# Side-chain substitutions in a helical minibinder of phage tail protein E

The site on phage tail protein E posed a problem of mixed chemistry. Its helices presented leucines and a phenylalanine, while the adjoining loops carried lysine, arginine and aspartate. A partner for such a surface had to cover nonpolar groups without stranding charged ones away from water.

Target sequence: MTTAEQTQNAETIADPNVKTINFDYGFKRGETTIKEVTIRKPKTGALRGLTLADLLQLDVNAIAVLTPRITSPSMSQQDVYDLDPSDLTKIGKEIISFFVKTTDEDFQ

Starting binder, 87 residues: SLDGEVRAMERETAALQVKAYKVAKDPNLEKAKALLKEIKSAKARVKKKIRESKGLPQEPAMALGALILRIQKVLVEDYIEELEAAQ

Predicted structure:
Amino acid sequence: MTTAEQTQNAETIADPNVKTINFDYGFKRGETTIKEVTIRKPKTGALRGLTLADLLQLDVNAIAVLTPRITSPSMSQQDVYDLDPSDLTKIGKEIISFFVKTTDEDFQ
Amino acid sequence: SLDGEVRAMERETAALQVKAYKVAKDPNLEKAKALLKEIKSAKARVKKKIRESKGLPQEPAMALGALILRIQKVLVEDYIEELEAAQ
């Protein structure tokens, strides 16, 4: 097996409730710029104080409140507000991607 | 009216989200299963209203409601699996 095939097999068994975000610009932690975080599927308790409508519309404040609860390394609300818009959108899309899946639900 | 139906749907989806939060705070498998049935029923009603609102100004709001209910369904289903696994 090649390294690429071993990597693909590991991805096949990876936890679907955890995803990696690769930022284009990232955020600072001390002198380091962090460009990679893991994000966990939010549970109902993590959505406390938030509306699903705001998250689905990519509301910046809603994303900034939720992101600290579900990222590793944990991002602060200020880290989210300081993100380049392209990186903010990546977080929002990953959050939505945990819940929205194709087709069979669209035909019910 | 369709505007009234949109507001009723918005109130129902918000109430279901509050119920989901309460079940997460005070775990109860029976209540979680009952909530899932409420969500599925609401989802079916909204999906029917989307078809009735096709081409009308209210369709986007109904579609958003359906998406919110779909997310609530996934969250409650996952929570039920967690509670059953803990038994």

The structures and effects on binding described here were computed, and are best read as plausible estimates, since none was measured. Each candidate in this ranked series was compared with the template, the best design up to that point.

## Asparagine in place of Lys43

With asparagine in place of binder Lys43, predicted affinity fell. The lysine, on helix 2, had made no persistent contact with the target, and the candidate could not be placed reliably, so contacts did not explain the result. Asparagine's poor fit to helical backbones may have contributed. The starting design remained the template.

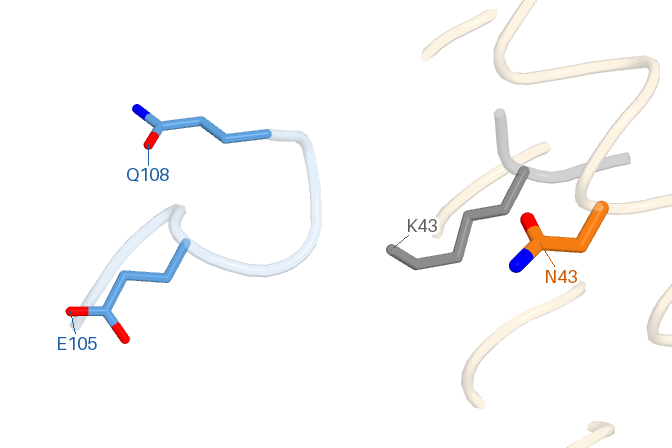
Asparagine (new, orange) in place of binder Lys43 (old, gray), with target Glu105 and Gln108 (blue). Each close-up shows one of several predicted models, with close polar atoms joined by dashes; only those that persist from model to model count as bonds in the text.

## Asparagine, leucine and tyrosine in place of Tyr21, Lys47 and Glu82

A candidate with asparagine in place of Tyr21, leucine in place of Lys47 and tyrosine in place of Glu82 was expected to be a weaker binder. In the template, Tyr21 on helix 1 rested against target Arg48, Lys47 on helix 2 grazed target Glu105 and Asp106, and Glu82 on helix 3 formed a salt bridge with target Lys43. Tyrosine could not supply that charge pair, but the modelled complex was uncertain and no single substitution could be blamed. None was kept.

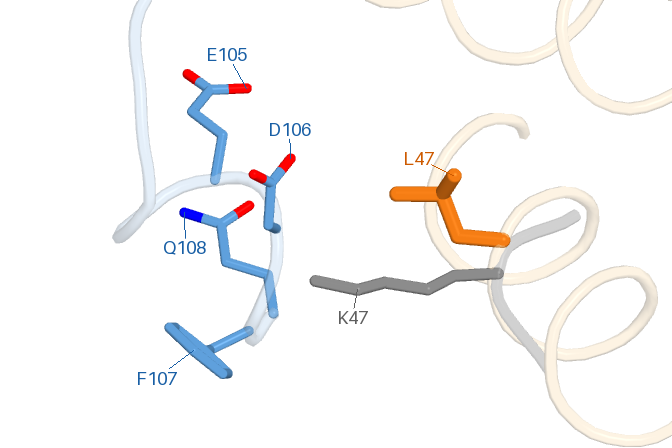
Leucine in place of binder Lys47, overlaid on the template's pose, with target Glu105 through Gln108.

## Leucine in place of Lys47

Taken alone, leucine in place of Lys47 had a negative predicted effect. No dependable binding geometry emerged. The lysine's contact with target Glu105 and Asp106 had been marginal, but charges act at a distance, and a neutral side chain may have forfeited attraction to this acidic pair. Lysine stayed.

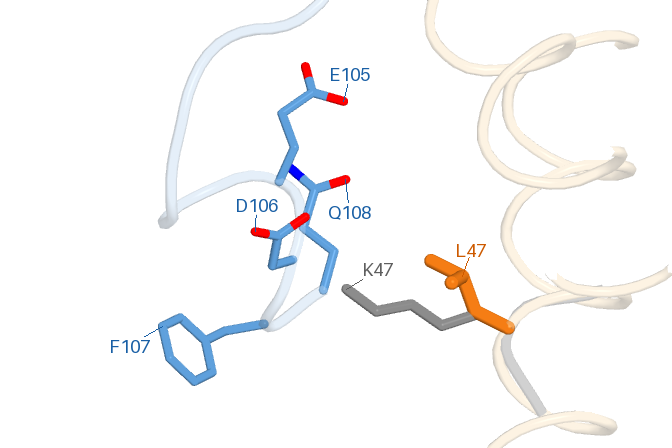
Leucine in place of binder Lys47, superposed on the template's pose, with target Glu105, Asp106, Phe107 and Gln108.

## Arginine, leucine and methionine in place of Gln17, Tyr21 and Arg70

Arginine in place of Gln17, leucine in place of Tyr21 and methionine in place of Arg70 together lowered predicted affinity. Gln17, on helix 1, had hydrogen-bonded to the backbone of target Leu50 and touched target Leu52. Tyr21 had met target Arg48, and Arg70, on helix 3, had leaned on target Val100. The candidate's position on the target was unresolved, and the three effects could not be separated. The template was unchanged.

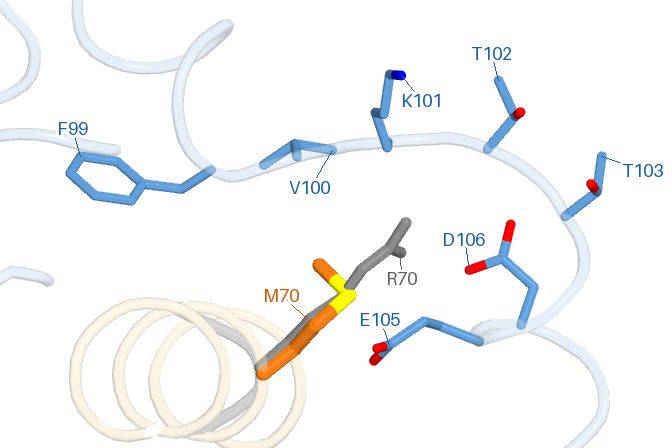
Methionine in place of binder Arg70, overlaid on the template's pose, with target residues including Phe99, Val100 and Asp106.

## Aspartate in place of Lys47

The predicted effect of aspartate in place of Lys47 was negative. The model gave no trustworthy arrangement, although a carboxylate near target Glu105 and Asp106 would invite repulsion. Since both leucine and aspartate fared worse here, loss of the positive charge was the simplest shared explanation. The substitution was dropped.

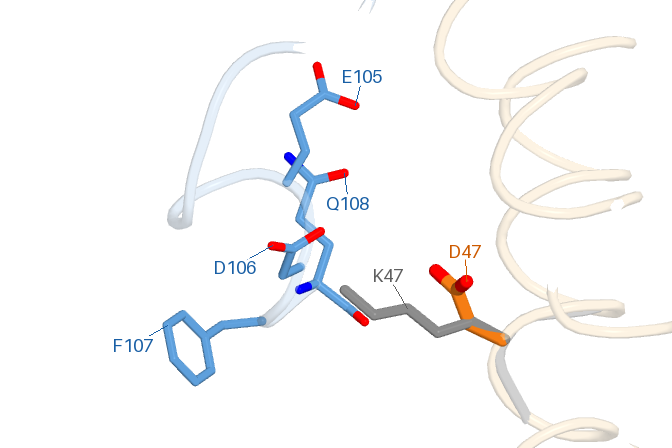
Aspartate in place of binder Lys47, laid onto the template's pose, with target Glu105 through Gln108.

## Valine in place of Ile71

With valine in place of Ile71, predicted affinity rose sharply. Both side chains reached from helix 3 to target Leu52, Leu56 and Phe99, but binder Val74 now met Phe99 as well. Valine keeps isoleucine's branched, nonpolar character with one carbon fewer, and that trimming probably let the helix settle better against the hydrophobic patch. This candidate became the template.

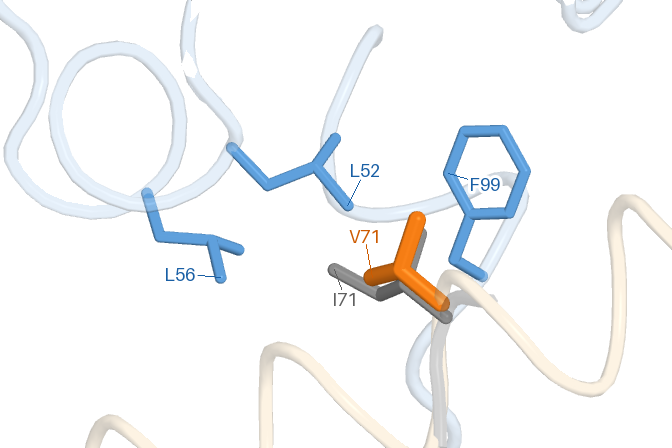
Valine in place of binder Ile71, with target Leu52, Leu56 and Phe99.

## Phenylalanine in place of Leu67

The candidate carrying phenylalanine in place of Leu67 was expected to be a far weaker binder. The leucine, one helical turn from Val71, had fitted against target Leu56 and Val100, whereas the candidate had no well-defined placement. A rigid aromatic ring was presumably too bulky for the space. Leucine was retained.

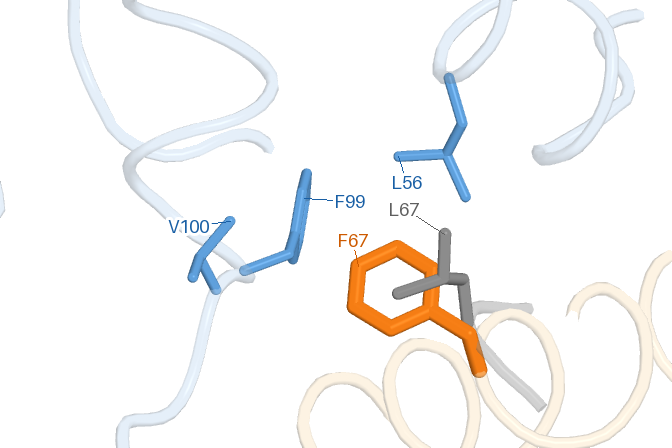
Phenylalanine in place of binder Leu67, with target Leu56, Phe99 and Val100.

## Phenylalanine in place of Ile68

Phenylalanine in place of Ile68 had a strongly negative predicted effect. The isoleucine had covered target Leu52, Ala53 and Leu56, and after its replacement the complex could not be modelled with confidence. As at the neighbouring position, shape seemed to matter more than added hydrophobic surface. The template kept isoleucine.

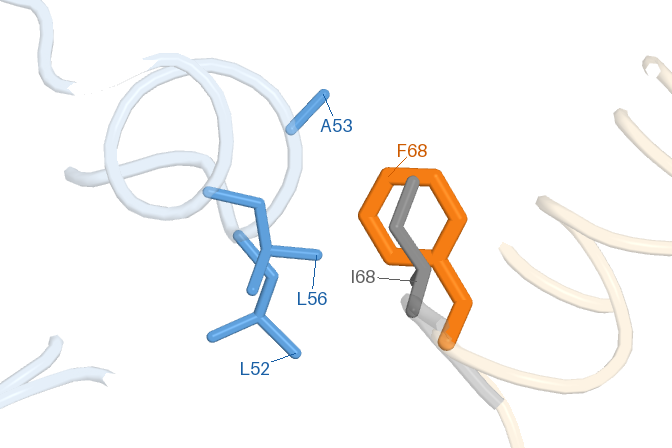
Phenylalanine in place of binder Ile68, with target Leu52, Ala53 and Leu56.

## Leucine in place of Tyr21

When leucine stood in place of Tyr21, predicted affinity rose. In this template, tyrosine had touched target Thr44 and Arg48 and hydrogen-bonded to the backbone of target Leu47. Leucine kept only the Thr44 contact, so the contacts did not account for the gain. The substitution was carried forward. Its earlier appearance in a rejected trio, on a different template, had been a poor guide to its individual effect.

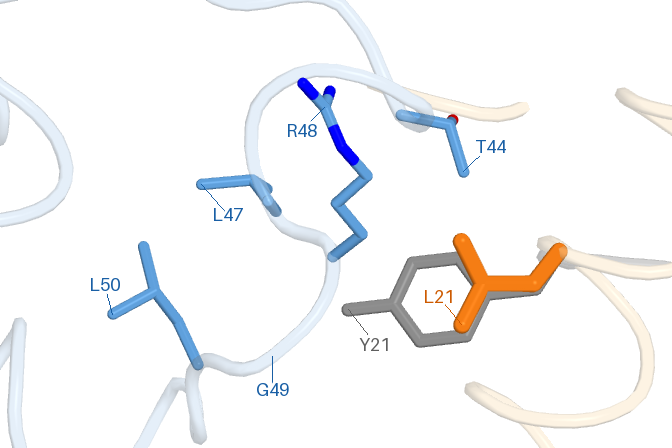
Leucine in place of binder Tyr21, with target Thr44 and Leu47 through Leu50.

## Aspartate in place of Ala24

Aspartate in place of Ala24 was expected to give a stronger binder. Alanine, on helix 1, had merely touched target Thr44. Aspartate hydrogen-bonded to that threonine and formed a salt bridge with target Arg48, a polar match that probably explained the improvement.

Nearby contacts shifted too. The hydrogen bond from binder Gln17 moved from the backbone of target Leu50 to that of Leu52, binder Leu21 exchanged target Thr44 for Leu47, and binder Gln72 lost touch with target Leu52. Aspartate entered the template.

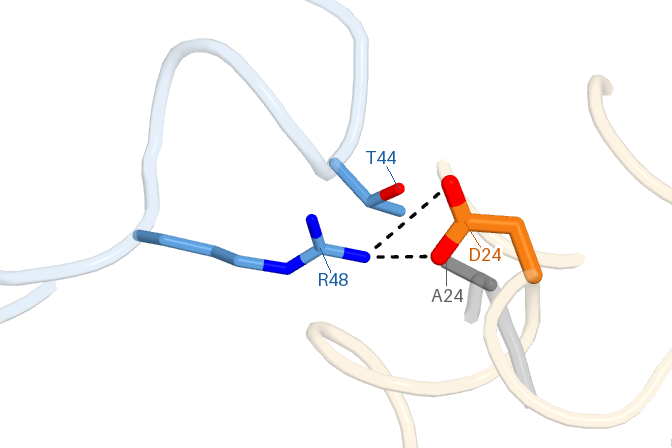
Aspartate in place of binder Ala24, with target Thr44 and Arg48.

## Aspartate, alanine and lysine in place of Lys25, Ile50 and Ala63

The combination of aspartate in place of Lys25, alanine in place of Ile50 and lysine in place of Ala63 had a positive predicted effect. Lys25, on helix 1, had held a positive charge against target Arg48, and aspartate turned that encounter into a salt bridge. Position 50, on helix 2, had no lasting target contact before or after. On helix 3, Lys63 reached target Gln108, where alanine had lacked a partner. The charge reversal was chemically persuasive, but no candidate isolated it. All three substitutions were adopted.

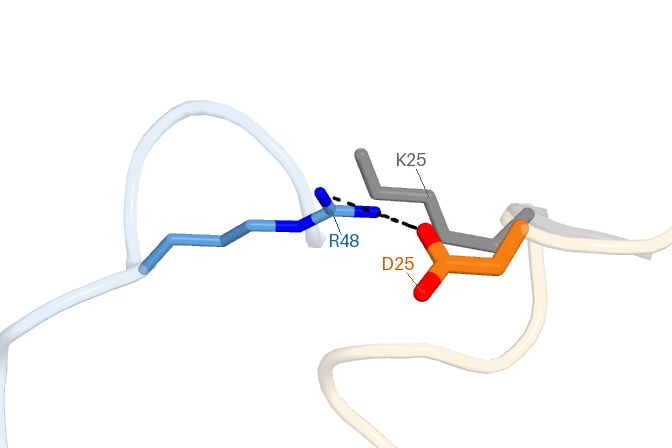
Aspartate in place of binder Lys25, with target Arg48.

## Glutamate, tryptophan and glutamine in place of Gln17, Asp24 and Arg70

With glutamate in place of Gln17, tryptophan in place of Asp24 and glutamine in place of Arg70, predicted affinity rose. Glu17 preserved both the packing and the backbone hydrogen bond at target Leu52. Trp24 gave up the salt bridge to target Arg48 and spread its ring over target Lys43, Thr44 and Gly45. Arg70 had by now paired with target Asp104, whereas Gln70 hydrogen-bonded to the backbone of target Phe99 and lay against target Phe107.

Elsewhere, binder Leu21 traded its contact with target Leu47 and its backbone hydrogen bond to Arg48 for packing against that arginine. Binder Gln72 regained target Leu52, and binder Leu75 lost target Thr44. The gain could be credited only to the group, which passed into the template.

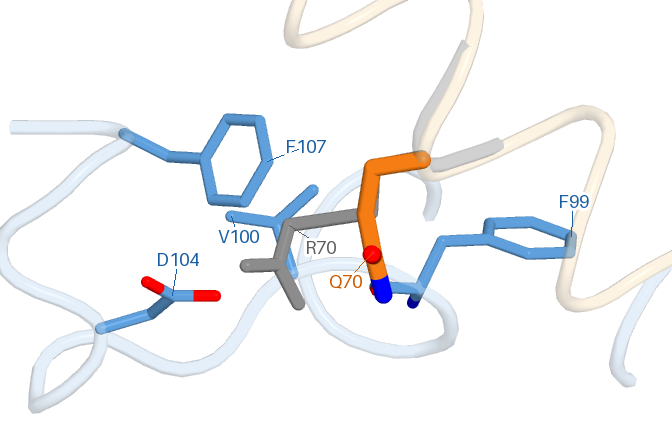
Glutamine in place of binder Arg70, with target Phe99, Val100, Asp104 and Phe107.

## Asparagine in place of Glu17

Asparagine in place of Glu17 made predicted affinity fall steeply. Glutamate had lain against target Leu52 and hydrogen-bonded to its backbone, while asparagine only brushed it. Binder Leu21 and Gln72 also parted from target Arg48 and Leu52, respectively, and a new hydrogen bond from binder Lys63 to the backbone of target Gln108 did not compensate. Because glutamine and glutamate had both reached the target backbone, asparagine was probably one carbon too short. Glutamate stayed.

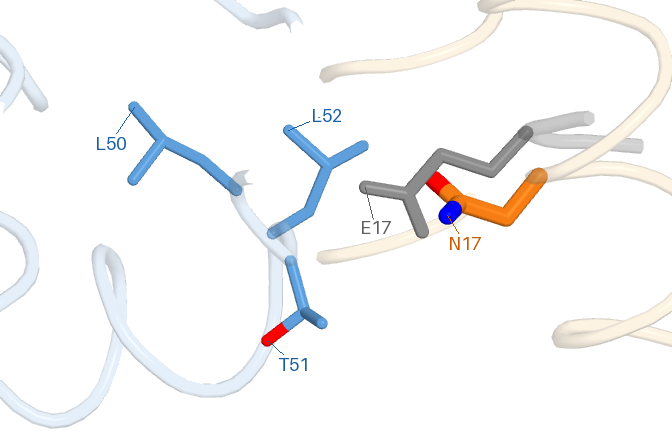
Asparagine in place of binder Glu17, with target Leu50, Thr51 and Leu52.

## Tyrosine in place of Lys43

Tyrosine in place of binder Lys43 left predicted affinity about level. In this template the lysine rested on target Phe107, whereas tyrosine made only glancing contact with target Asp106. The lysine's packing therefore seemed to contribute little. The template stood.

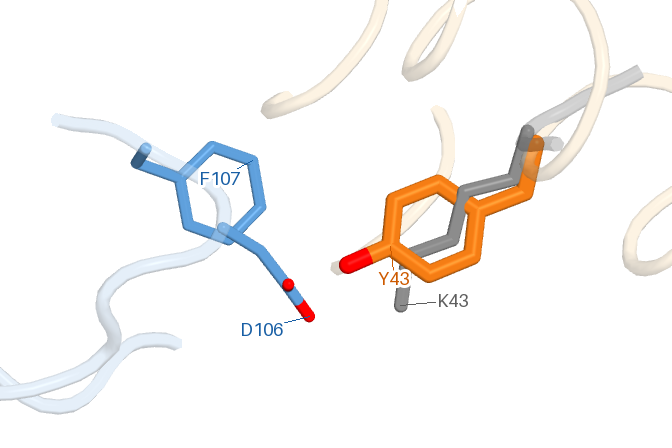
Tyrosine in place of binder Lys43, with target Asp106 and Phe107.

## Aspartate in place of Ala14 and Trp24, glutamate in place of Asp26

The predicted effect of aspartate in place of both Ala14 and Trp24, with glutamate in place of Asp26, was roughly neutral. Neither position 14 on helix 1 nor position 26 in the following loop steadily engaged the target, before or after. Asp24 recovered its hydrogen bond to target Thr44 and its salt bridge to target Arg48, at the cost of tryptophan's packing.

Binder Lys47 and Arg51 gained salt bridges to target Glu105, binder Leu21 moved from target Arg48 to Leu47, and binder Gln72 lost target Leu52. Polar pairing and aromatic packing appeared comparable at position 24, though the accompanying substitutions blurred that comparison. The candidate was not adopted.

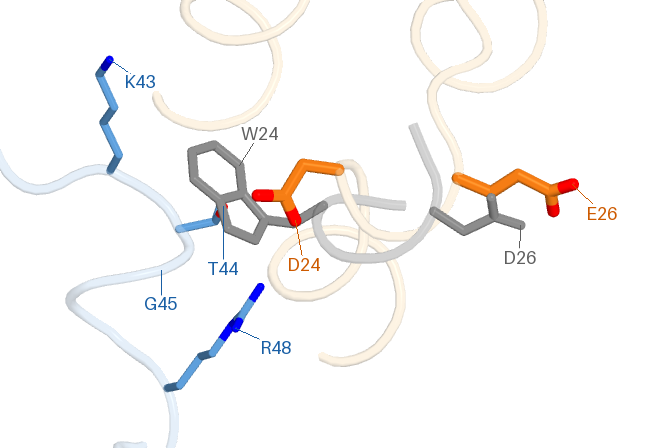
Aspartate in place of binder Trp24 and glutamate in place of binder Asp26, with target Lys43, Thr44, Gly45 and Arg48.

## Methionine in place of Lys43

With methionine in place of binder Lys43, the candidate was expected to bind about as well as the template. Methionine found no regular partner, and binder Lys47 took up contact with target Phe107. Methionine and tyrosine both suit helices better than asparagine, which may explain why they were tolerated, although asparagine had been tried on a different template. Lysine was kept.

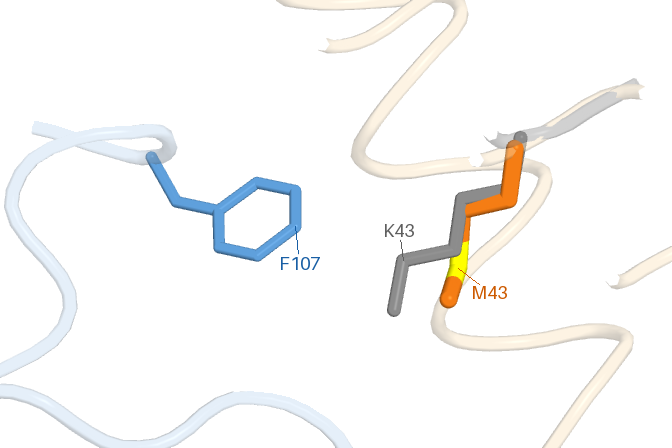
Methionine in place of binder Lys43, with target Phe107.

## The resulting design

The best design overall was the candidate that introduced Glu17, Trp24 and Gln70. It also inherited Leu21, Asp25, Ala50, Lys63 and Val71. Its interface was modelled with confidence, and it was expected to be a far stronger binder than the starting design.

Final sequence: SLDGEVRAMERETAALEVKALKVWDDPNLEKAKALLKEIKSAKARVKKKARESKGLPQEPAMKLGALILQVQKVLVEDYIEELEAAQ

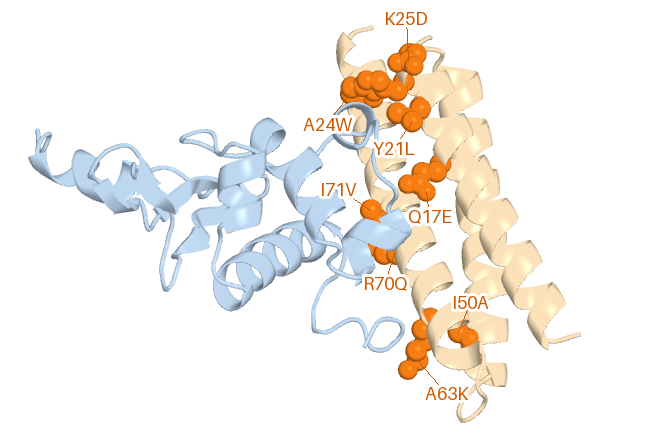
The final complex, with the target in pale blue, the binder in pale orange and side chains that differ from the start as orange spheres.

## What the target asked of a binder

The predictions favored an aliphatic core on helix 3. Binder Leu64, Leu67, Ile68, Val71, Val74 and Leu75 together covered target Leu47, Leu52, Leu56, Phe99 and Val100, with valine much preferred to isoleucine at position 71. Along the same helix, Gln70 bonded to the target backbone, and acidic Asp78 and Glu82 paired with target Lys41 and Lys43, although these roles were not tested singly.

On helix 1, the favored designs had glutamate or glutamine at position 17, long enough to reach the backbone of target Leu52, and leucine at 21. They carried tryptophan or aspartate at 24, beside target Thr44, and an acid at 25, facing target Arg48. On helix 2, lysine was preferred at 47, near the target's acidic loop, while position 43 accepted lysine, tyrosine or methionine.

The predictions argued most strongly against phenylalanine at binder position 67 or 68 and the shorter asparagine at 17. They also disfavored asparagine at 43 and the removal or reversal of the positive charge at 47.